The target was a bacterial MmcQ/YjbR family DNA-binding protein, or possibly one domain of it.

Target sequence: MADVSREIVERLRAICLALPEAHEQTAWTGVRWRVRTRTFAHVLLIDDGRPDAYARFVADHGPVTVVTFRAPGDELEAHRQAGPPYFVARWGRDVVGLELREDTDWDELAELLTDSFCVMAPRKLVDRVERPGPAH

Starting nanobody, numbered sequentially along the chain: DVQLVESGGGVVQPGGSLRLSCVASGYTRGISSYGWYRQAPGKEREKVAHILRSGIIYYADSAKGRFTISRDESKNTVYLQMNSLRPEDTAAYYCRASAYYTKADYWGQGTLVTVSS

Here is the predicted structure of the unmutated complex.
């Protein structure tokens, strides 16, 4: 099974490891980023309809790279109604996935992953997160 | 700290239209979504629509096809265009902003919409 491209992993690593006490872990497939014992981001490759648990939510059976994150409330409701390139996974609480494409807005993705971190992290770590500015 | 001010409410006849505005001020960079809620007398507050920072939109079933939420980032303003208004749309309409960074919701004071003959 092919792996997620090194370039994509490096971009996500730069976003995720900038967050307080975030750490990286190789998952059973792909790479995940965690705070304490909670996962706030997971990148993986869907290829040839595998892994099935993710492939069922995307129209193309691969190869397509997806990143999942936590997005409760308004985010979840809007992504469920809107559909692709976003999907809502049923196997987890408030899990949203994004198909990474050439037109992916990486600035918005950084915001979504930061939001996911804030959902999963204890309040004192959330307080250390710098709010996004007008430009990078 | 975010302040929200609604305007545009009023009295209209059934079938009429209104456009509500919500001007946001303060630190708006941390807001992940803006929404419109409404509360009729004696009823619980209910969501009408919301718009994410990305521009992705959600409509409640009661609003689909008749109401349009939109946002003008340059004016820090969120709109609700309400068409084909019905008496059951009579309510106080509230703007809401949500931010994960502070785990906070911000609410406006509301603007009244009355739909009657």
């Amino acid at each position: 099974m092919a792996d997620v491209s090194r370039e994509i992993v490096e971009r996500l690593r730069a976003i995720c490891l900038a967050l307080p006490e975030a750490h990286e872990q190789t998952a059973w497939t792909g790479v995940r980023w965690r705070v304490r014992t909670r996962t706030f981001a997971h990148v993986l490759l869907i290829d040839d309809g595998r892994p099935d648990a993710y492939a069922r939510f995307v129209a193309d059976h691969g190869p397509v790279t997806v990143v999942t994150f936590r997005a409760p409330g308004d985010e979840l409701e809007a992504h469920r109604q809107a559909g692709p390139p976003y999907f809502v996974a049923r196997w987890g609480r408030d899990v949203v996935g994004l198909e990474l494409r050439e037109d992916t807005d990486w600035d918005e993705l950084a915001e979504l992953l930061t939001d996911s971190f804030c959902v999963m992290a204890p309040r004192k770590l959330v307080d250390r997160v710098e709010r996004p500015g007008p430009a990078h | 700290d975010v302040q929200l001010v609604e305007s545009g409410g009023g009295v209209v006849q059934p079938g009429g239209s209104l456009r509500l505005s919500c001007v946001a001020s303060g630190y708006t960079r941390g807001i992940s979504s803006y929404g419109w809620y409404r509360q009729a007398p004696g009823k619980e507050r209910e969501k009408v629509a919301h718009i994410l920072r990305s521009g992705i939109i959600y409509y409640a079933d009661s609003a689909k096809g008749r109401f349009t939420i939109s946002r003008d980032e340059s004016k820090n303003t969120v709109y609700l265009q309400m068409n084909s208004l019905r008496p059951e749309d009579t309510a106080a309409y509230y703007c809401r902003a949500s931010a994960y960074y502070t785990k906070a919701d911000y609410w406006g004071q509301g603007t009244l919409v009355t739909v009657s003959s």

All structures and changes in binding described here were computational predictions, and none was checked by experiment.

## Round 1: R29Y and R96Y

Together, R29Y and R96Y were predicted to be strongly deleterious. In the starting design, which remained the template, CDR1 Arg29 hydrogen-bonded to the backbone of target Gly133 and lay against Pro134, while CDR3 Arg96 formed a salt bridge with target Asp74. The variant could not be placed reliably. Tyrosine cannot sustain a salt bridge, but the two substitutions were not tested separately.

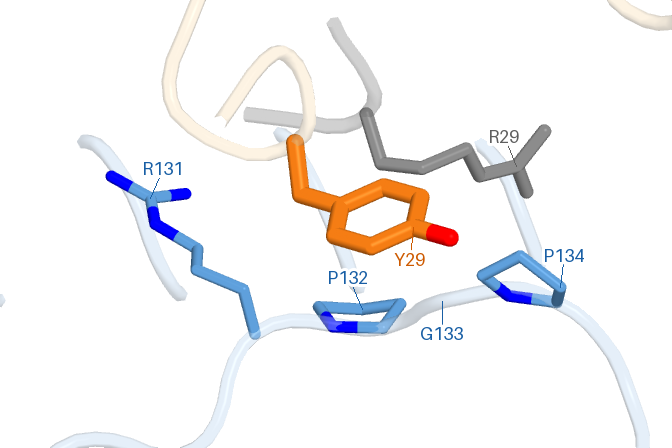
R29Y near target Arg131, Gly133 and Pro134, with the old side chain gray, the new one orange and target residues blue. In every panel, a dashed line is a polar contact in that particular model; the description keeps to bonds found in a majority of the models.

## Round 2: R53I

With R53I in CDR2, predicted affinity fell sharply. The binder's Arg53 had formed salt bridges with target Glu108 and Asp115 and rested against Glu111. Isoleucine offered this acidic helical surface neither charge nor hydrogen bonds, which probably explained why no dependable binding arrangement emerged.

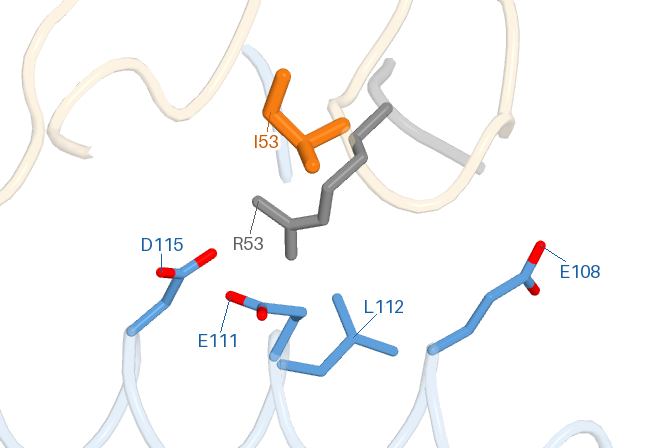
R53I beside target Glu108, Glu111 and Asp115.

## Round 3: S33N and Y101K

The variant carrying S33N and Y101K was far less likely to bind, by the model. CDR1 Ser33 had hydrogen-bonded to target Asp74. CDR3 Tyr101 had hydrogen-bonded to target Glu111 and packed against Thr114, Cys118, Arg131 and Pro132, a surface that a flexible, charged lysine might cover poorly. The variant's position was uncertain, and neither substitution could be blamed individually.

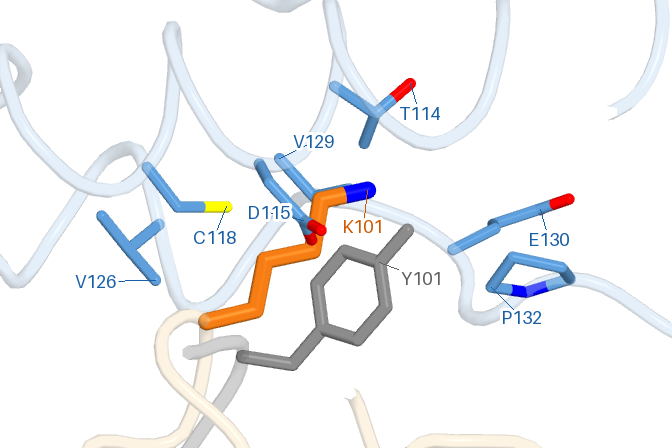
Y101K, laid onto the earlier design's pose, near target Thr114, Cys118 and Pro132.

## Round 4: Y27F and Y101G

Combining Y27F with Y101G was predicted to diminish binding severely. CDR1 Tyr27 had leaned on target Arg131, and phenylalanine preserved its ring, whereas glycine removed the entire side chain of the binder's Tyr101. No reliable complex was obtained. The loss at position 101 seemed the likelier cause, although this pairing did not isolate it.

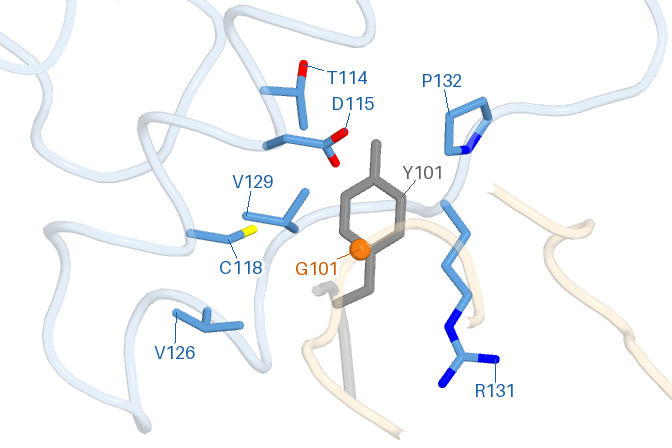
Y101G, laid onto the earlier design's pose, near target Thr114, Cys118 and Arg131.

## Round 5: T102L

The modelled interaction got stronger with T102L, and this variant became the template. CDR3 Thr102 had only grazed target Arg131, and leucine made no persistent contact. Elsewhere, the binder's Arg53 came close to the similarly charged target Arg131. These contacts did not account for the gain; an indirect effect on the shape of CDR3 was one possibility.

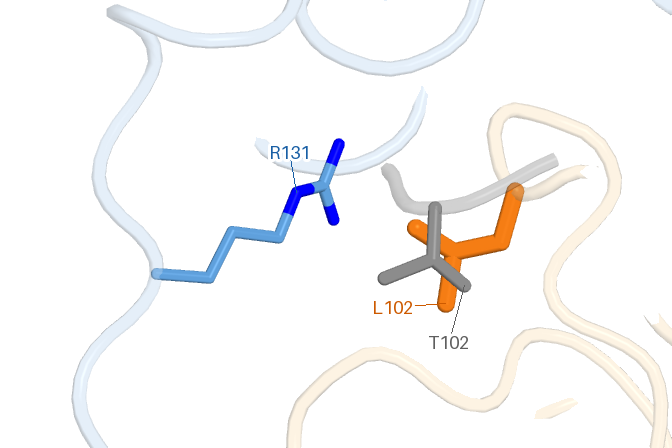
T102L near target Arg131.

## Round 6: S54R

S54R lowered predicted affinity considerably. CDR2 Ser54 had rested against target Glu108. The arginine formed salt bridges with target Glu75 and Glu108, hydrogen-bonded to His79 and touched Leu112. However, the binder's Arg53 lost its salt bridges to target Glu108 and Asp115, and binder Leu52 left target His79. The added arginine apparently displaced its neighbour, and its own contacts did not compensate.

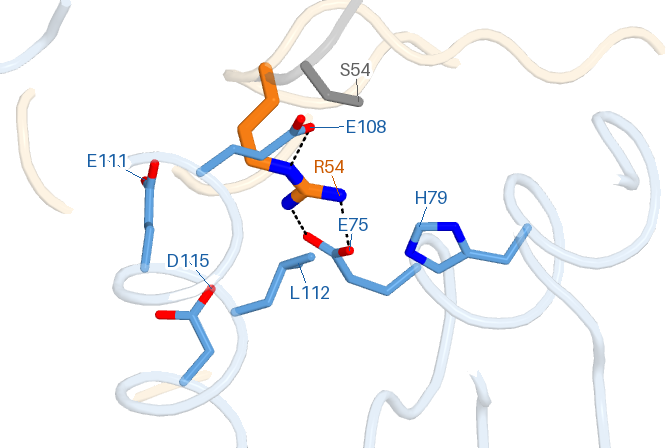
S54R among target Glu75, His79, Glu108 and Leu112.

## Round 7: T28W and R53Y

The pair T28W and R53Y was predicted to be highly deleterious. In CDR1, tryptophan reached target Pro134, where Thr28 had made no lasting contact. Binder Tyr53 packed against target Glu111 and Pro132 but could not retain the arginine's salt bridges, and binder Tyr101 lost contact with target Arg131. The result was consistent with a need for positive charge at position 53, though a cost from the tryptophan could not be excluded.

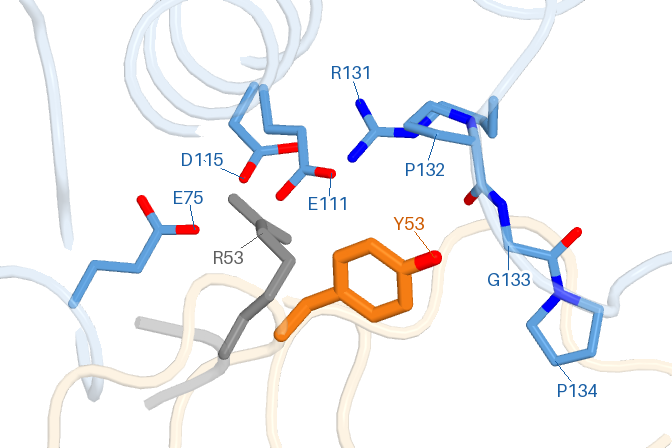
R53Y near target Glu111, Asp115 and Pro132.

## Round 8: I56V

Shortening a CDR2 side chain through I56V made the modelled interaction weaker. The binder's Ile56 had packed against target Ala78 and Tyr86. Valine kept Ala78 and touched His79, but no longer reached Tyr86. The extra carbon of isoleucine therefore seemed useful for spanning the hydrophobic surface between the target's helix and strand.

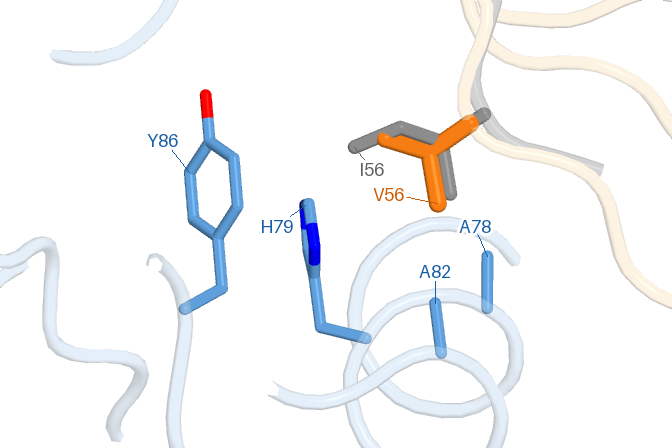
I56V near target Ala78, His79 and Tyr86.

## Round 9: Y27E and Y59R

Y27E with Y59R was predicted to be neutral, and the template was retained. Binder Tyr27, by then resting on target Pro134, gave way to a glutamate with no stable partner. In CDR2, Arg59 kept the hydrogen bond that Tyr59 had made to target Gln81, since it came from the binder's backbone. Neither tyrosine side chain appeared essential.

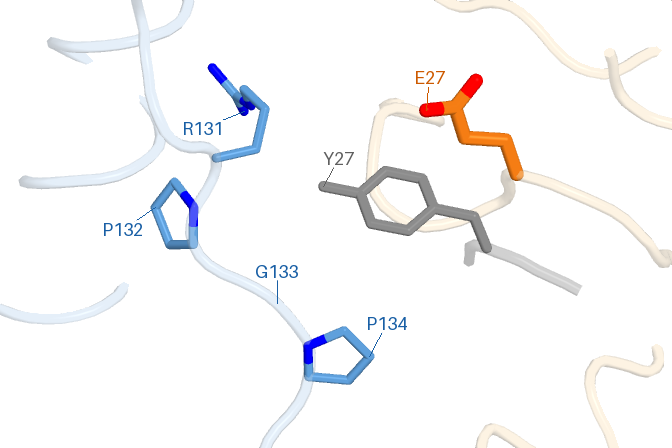
Y27E near target Arg131 and Pro134.

## Round 10: R53P

Predicted affinity fell with R53P. Proline made no sustained contact in place of the binder arginine's salt bridges to target Glu108 and Asp115. Binder Leu52 also withdrew from target Asp74 and His79, and binder Tyr101 from target Arg131. Lost charge was again a plausible cause, although the contacts did not show why proline cost less than isoleucine had.

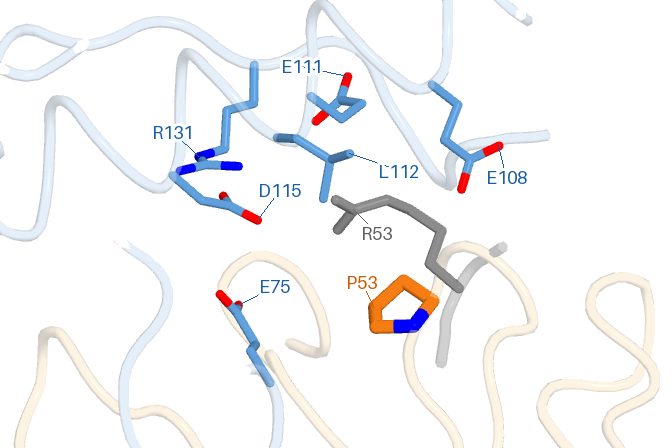
R53P near target Glu108, Glu111 and Asp115.

## Round 11: S32N and Y58D

Introducing S32N and Y58D left predicted affinity about level, so neither was carried forward. CDR1 Asn32 hydrogen-bonded to target Glu75, which serine had only brushed. CDR2 Asp58 preserved the tyrosine's contacts with target Glu77, Ala78 and Gln81 and added a hydrogen bond to Gln81, but brought negative charge near Glu77. Binder Ser33 and Leu52 also lost touch with target Asp74. Gains and losses may have cancelled.

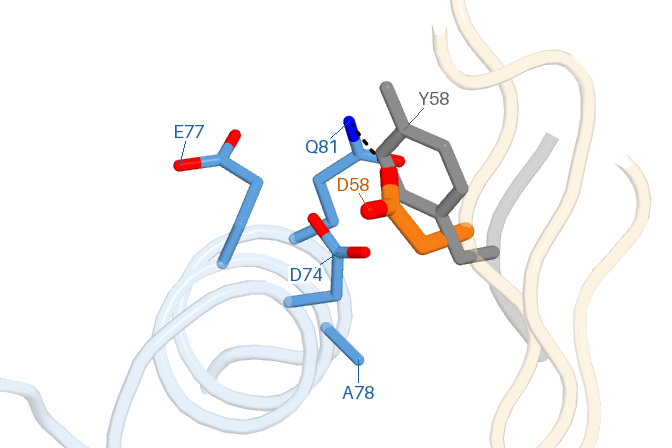
Y58D beside target Glu77, Ala78 and Gln81.

## Round 12: S98V and Y100H

S98V and Y100H, both in CDR3, were together predicted to boost binding, and the variant became the template. Binder position 98 stayed marginal, its light contact moving from target Asp74 to Glu75. Binder His100 retained the tyrosine's packing on target Pro72 and Val119, added Glu75 and Asp115, and hydrogen-bonded to Glu75.

Nearby, binder Ser32 gained a hydrogen bond to target Asp115, binder Ser33 switched from target Asp74 to Glu75, and binder His50 lost its bond to the Asp74 backbone. A compact polar ring plausibly suited this partly acidic, partly hydrophobic site, but its contribution was not separated from that of the valine.

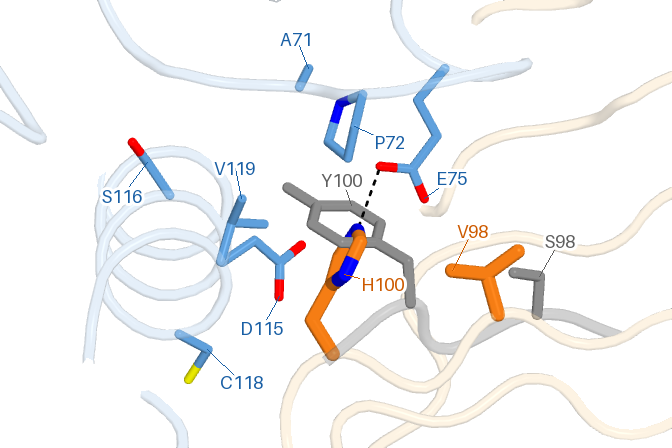
Y100H and S98V near target Pro72, Glu75, Asp115 and Val119.

## Round 13: L52F

After L52F, the nanobody was much less likely to bind, by the model. CDR2 Leu52 had packed against target Glu75, and the phenylalanine variant found no trustworthy placement. The larger, rigid ring may not have fitted against the target helix.

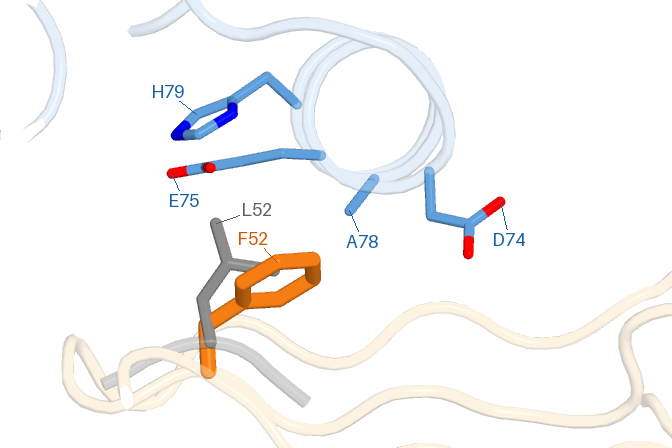
L52F beside target Asp74, Glu75 and Ala78.

## Round 14: S32W and L52F

The modelled interaction also became far weaker when S32W accompanied L52F. Tryptophan removed the hydroxyl through which binder Ser32 had bonded to target Asp115, and the complex again could not be modelled with confidence. Because L52F alone had a similar effect, the round showed only that tryptophan did not rescue it.

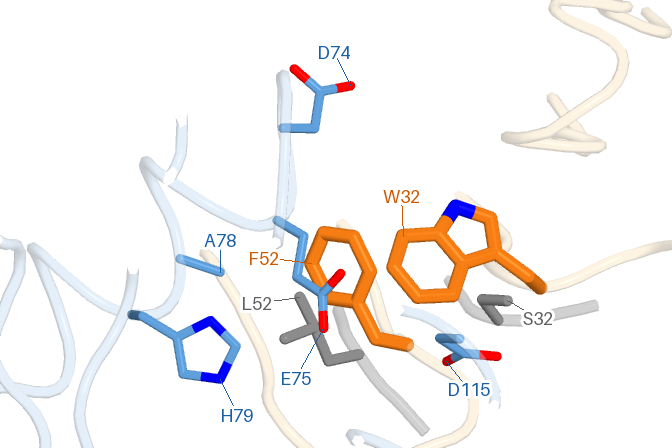
L52F and S32W near target Glu75, Ala78 and Asp115.

## Round 15: Y59H

Y59H had no clear effect on predicted affinity and was not adopted. Like tyrosine and arginine at this binder position, histidine maintained the backbone hydrogen bond to target Gln81, supporting the view that the side chain mattered little. Binder Ser32 moved from target Asp115 to Glu75, and binder Ser33 lost Glu75, without evident net cost.

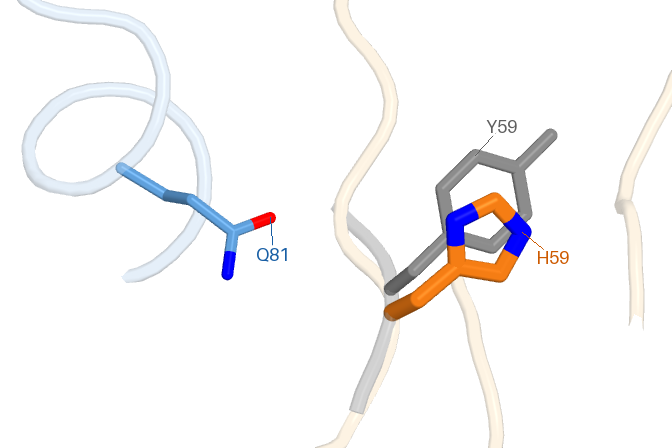
Y59H beside target Gln81.

## Round 16: S33Y

The substitution S33Y was predicted to be neutral, leaving the template unchanged. Tyrosine exchanged the binder serine's hydrogen bond to target Glu75 for packing against both Asp74 and Glu75. Binder Tyr101 gained hydrogen bonds to target Glu111 and Arg131, while binder His100 stopped packing on target Glu75. Position 33 thus seemed able to accommodate a large ring without profiting from it.

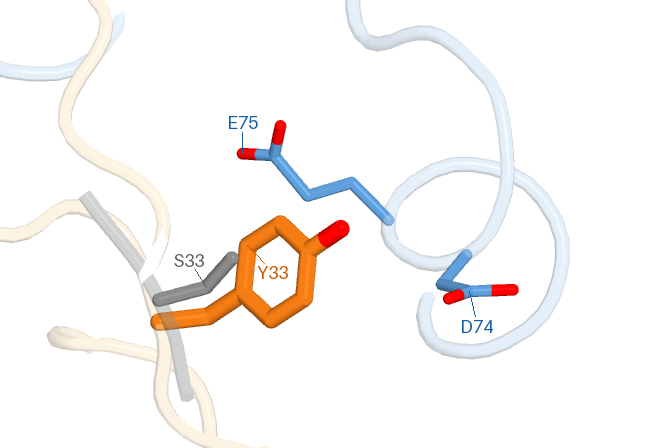
S33Y against target Asp74 and Glu75.

## Round 17: H100K

H100K was predicted to diminish binding greatly. Lysine formed a salt bridge with target Glu75 but gave up the binder histidine's packing against Pro72, Glu75, Asp115 and Val119. Binder Ser32 lost its bond to target Asp115, and binder Ser33 returned from target Glu75 to Asp74. Since both tyrosine and histidine had served here, ring packing appeared more valuable than a complementary charge.

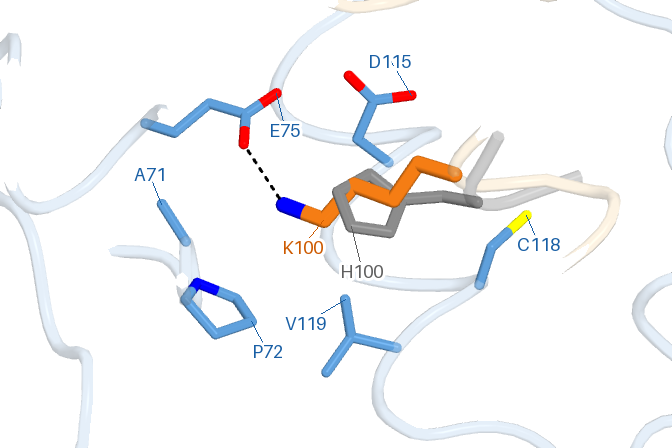
H100K near target Pro72, Glu75, Asp115 and Val119.

## Round 18: Y101P

With Y101P, predicted affinity dropped steeply. The binder's Tyr101 had packed against target Thr114, Cys118, Val129 and Arg131. Proline made no consistent contact, and the nanobody adopted a different pose. This substitution, made alone, suggested that the tyrosine helped anchor CDR3, in agreement with the paired lysine and glycine variants, although proline may also have distorted the loop.

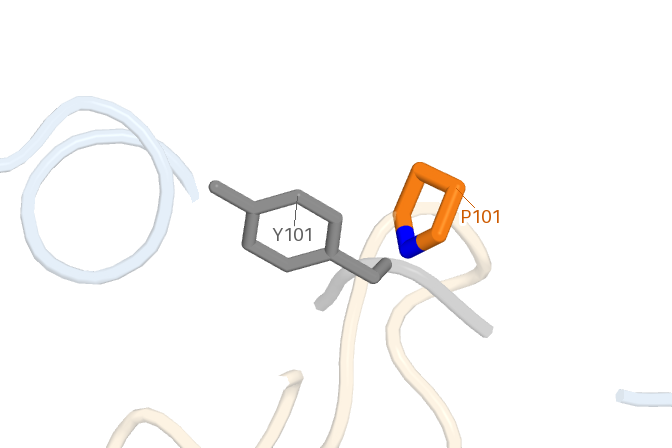
Y101P, with the old binder laid onto the new pose.

## The final design and the target's preferences

The best design was the template from round 12, carrying S98V, Y100H and T102L. It was predicted to bind far more strongly than the starting nanobody, with a confidently modelled interface.

Final sequence: DVQLVESGGGVVQPGGSLRLSCVASGYTRGISSYGWYRQAPGKEREKVAHILRSGIIYYADSAKGRFTISRDESKNTVYLQMNSLRPEDTAAYYCRAVAHYLKADYWGQGTLVTVSS

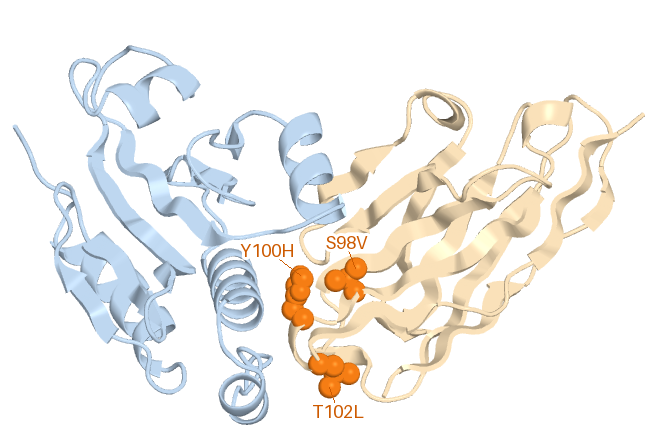
The final complex, with the target pale blue, the binder pale orange and side chains that differ from the start shown as orange spheres.

The predictions favored a binder that met the target's acidic helices with well-placed positive charges. Binder Arg53 had the best support, forming salt bridges with target Glu111 and Asp115 in the final complex. Binder Lys47 and Arg96 paired with target Asp74, though neither was varied alone.

Shape mattered alongside charge. The model preferred a ring at binder position 100, against target Pro72 and Val119, with histidine also bonding to Glu75, and a tyrosine at 101, over target Thr114, Cys118, Val129 and Arg131. In CDR2 it favored leucine at 52, a small residue at 54, and isoleucine at 56 to reach target Ala78 and Tyr86. Leucine was preferred at binder position 102 for reasons that remained unclear, although its backbone bonded to target Arg123 in the final complex. Binder positions 27, 33 and 59 appeared more permissive.

The changes to avoid, according to the predictions, were removing the charge at binder position 53, replacing the ring at 100 or 101 with a non-aromatic residue, enlarging 52 and shortening 56. Even on this acidic surface, extra positive charge at 54 or 100 was disfavored, apparently because the new salt bridges came at the expense of better contacts.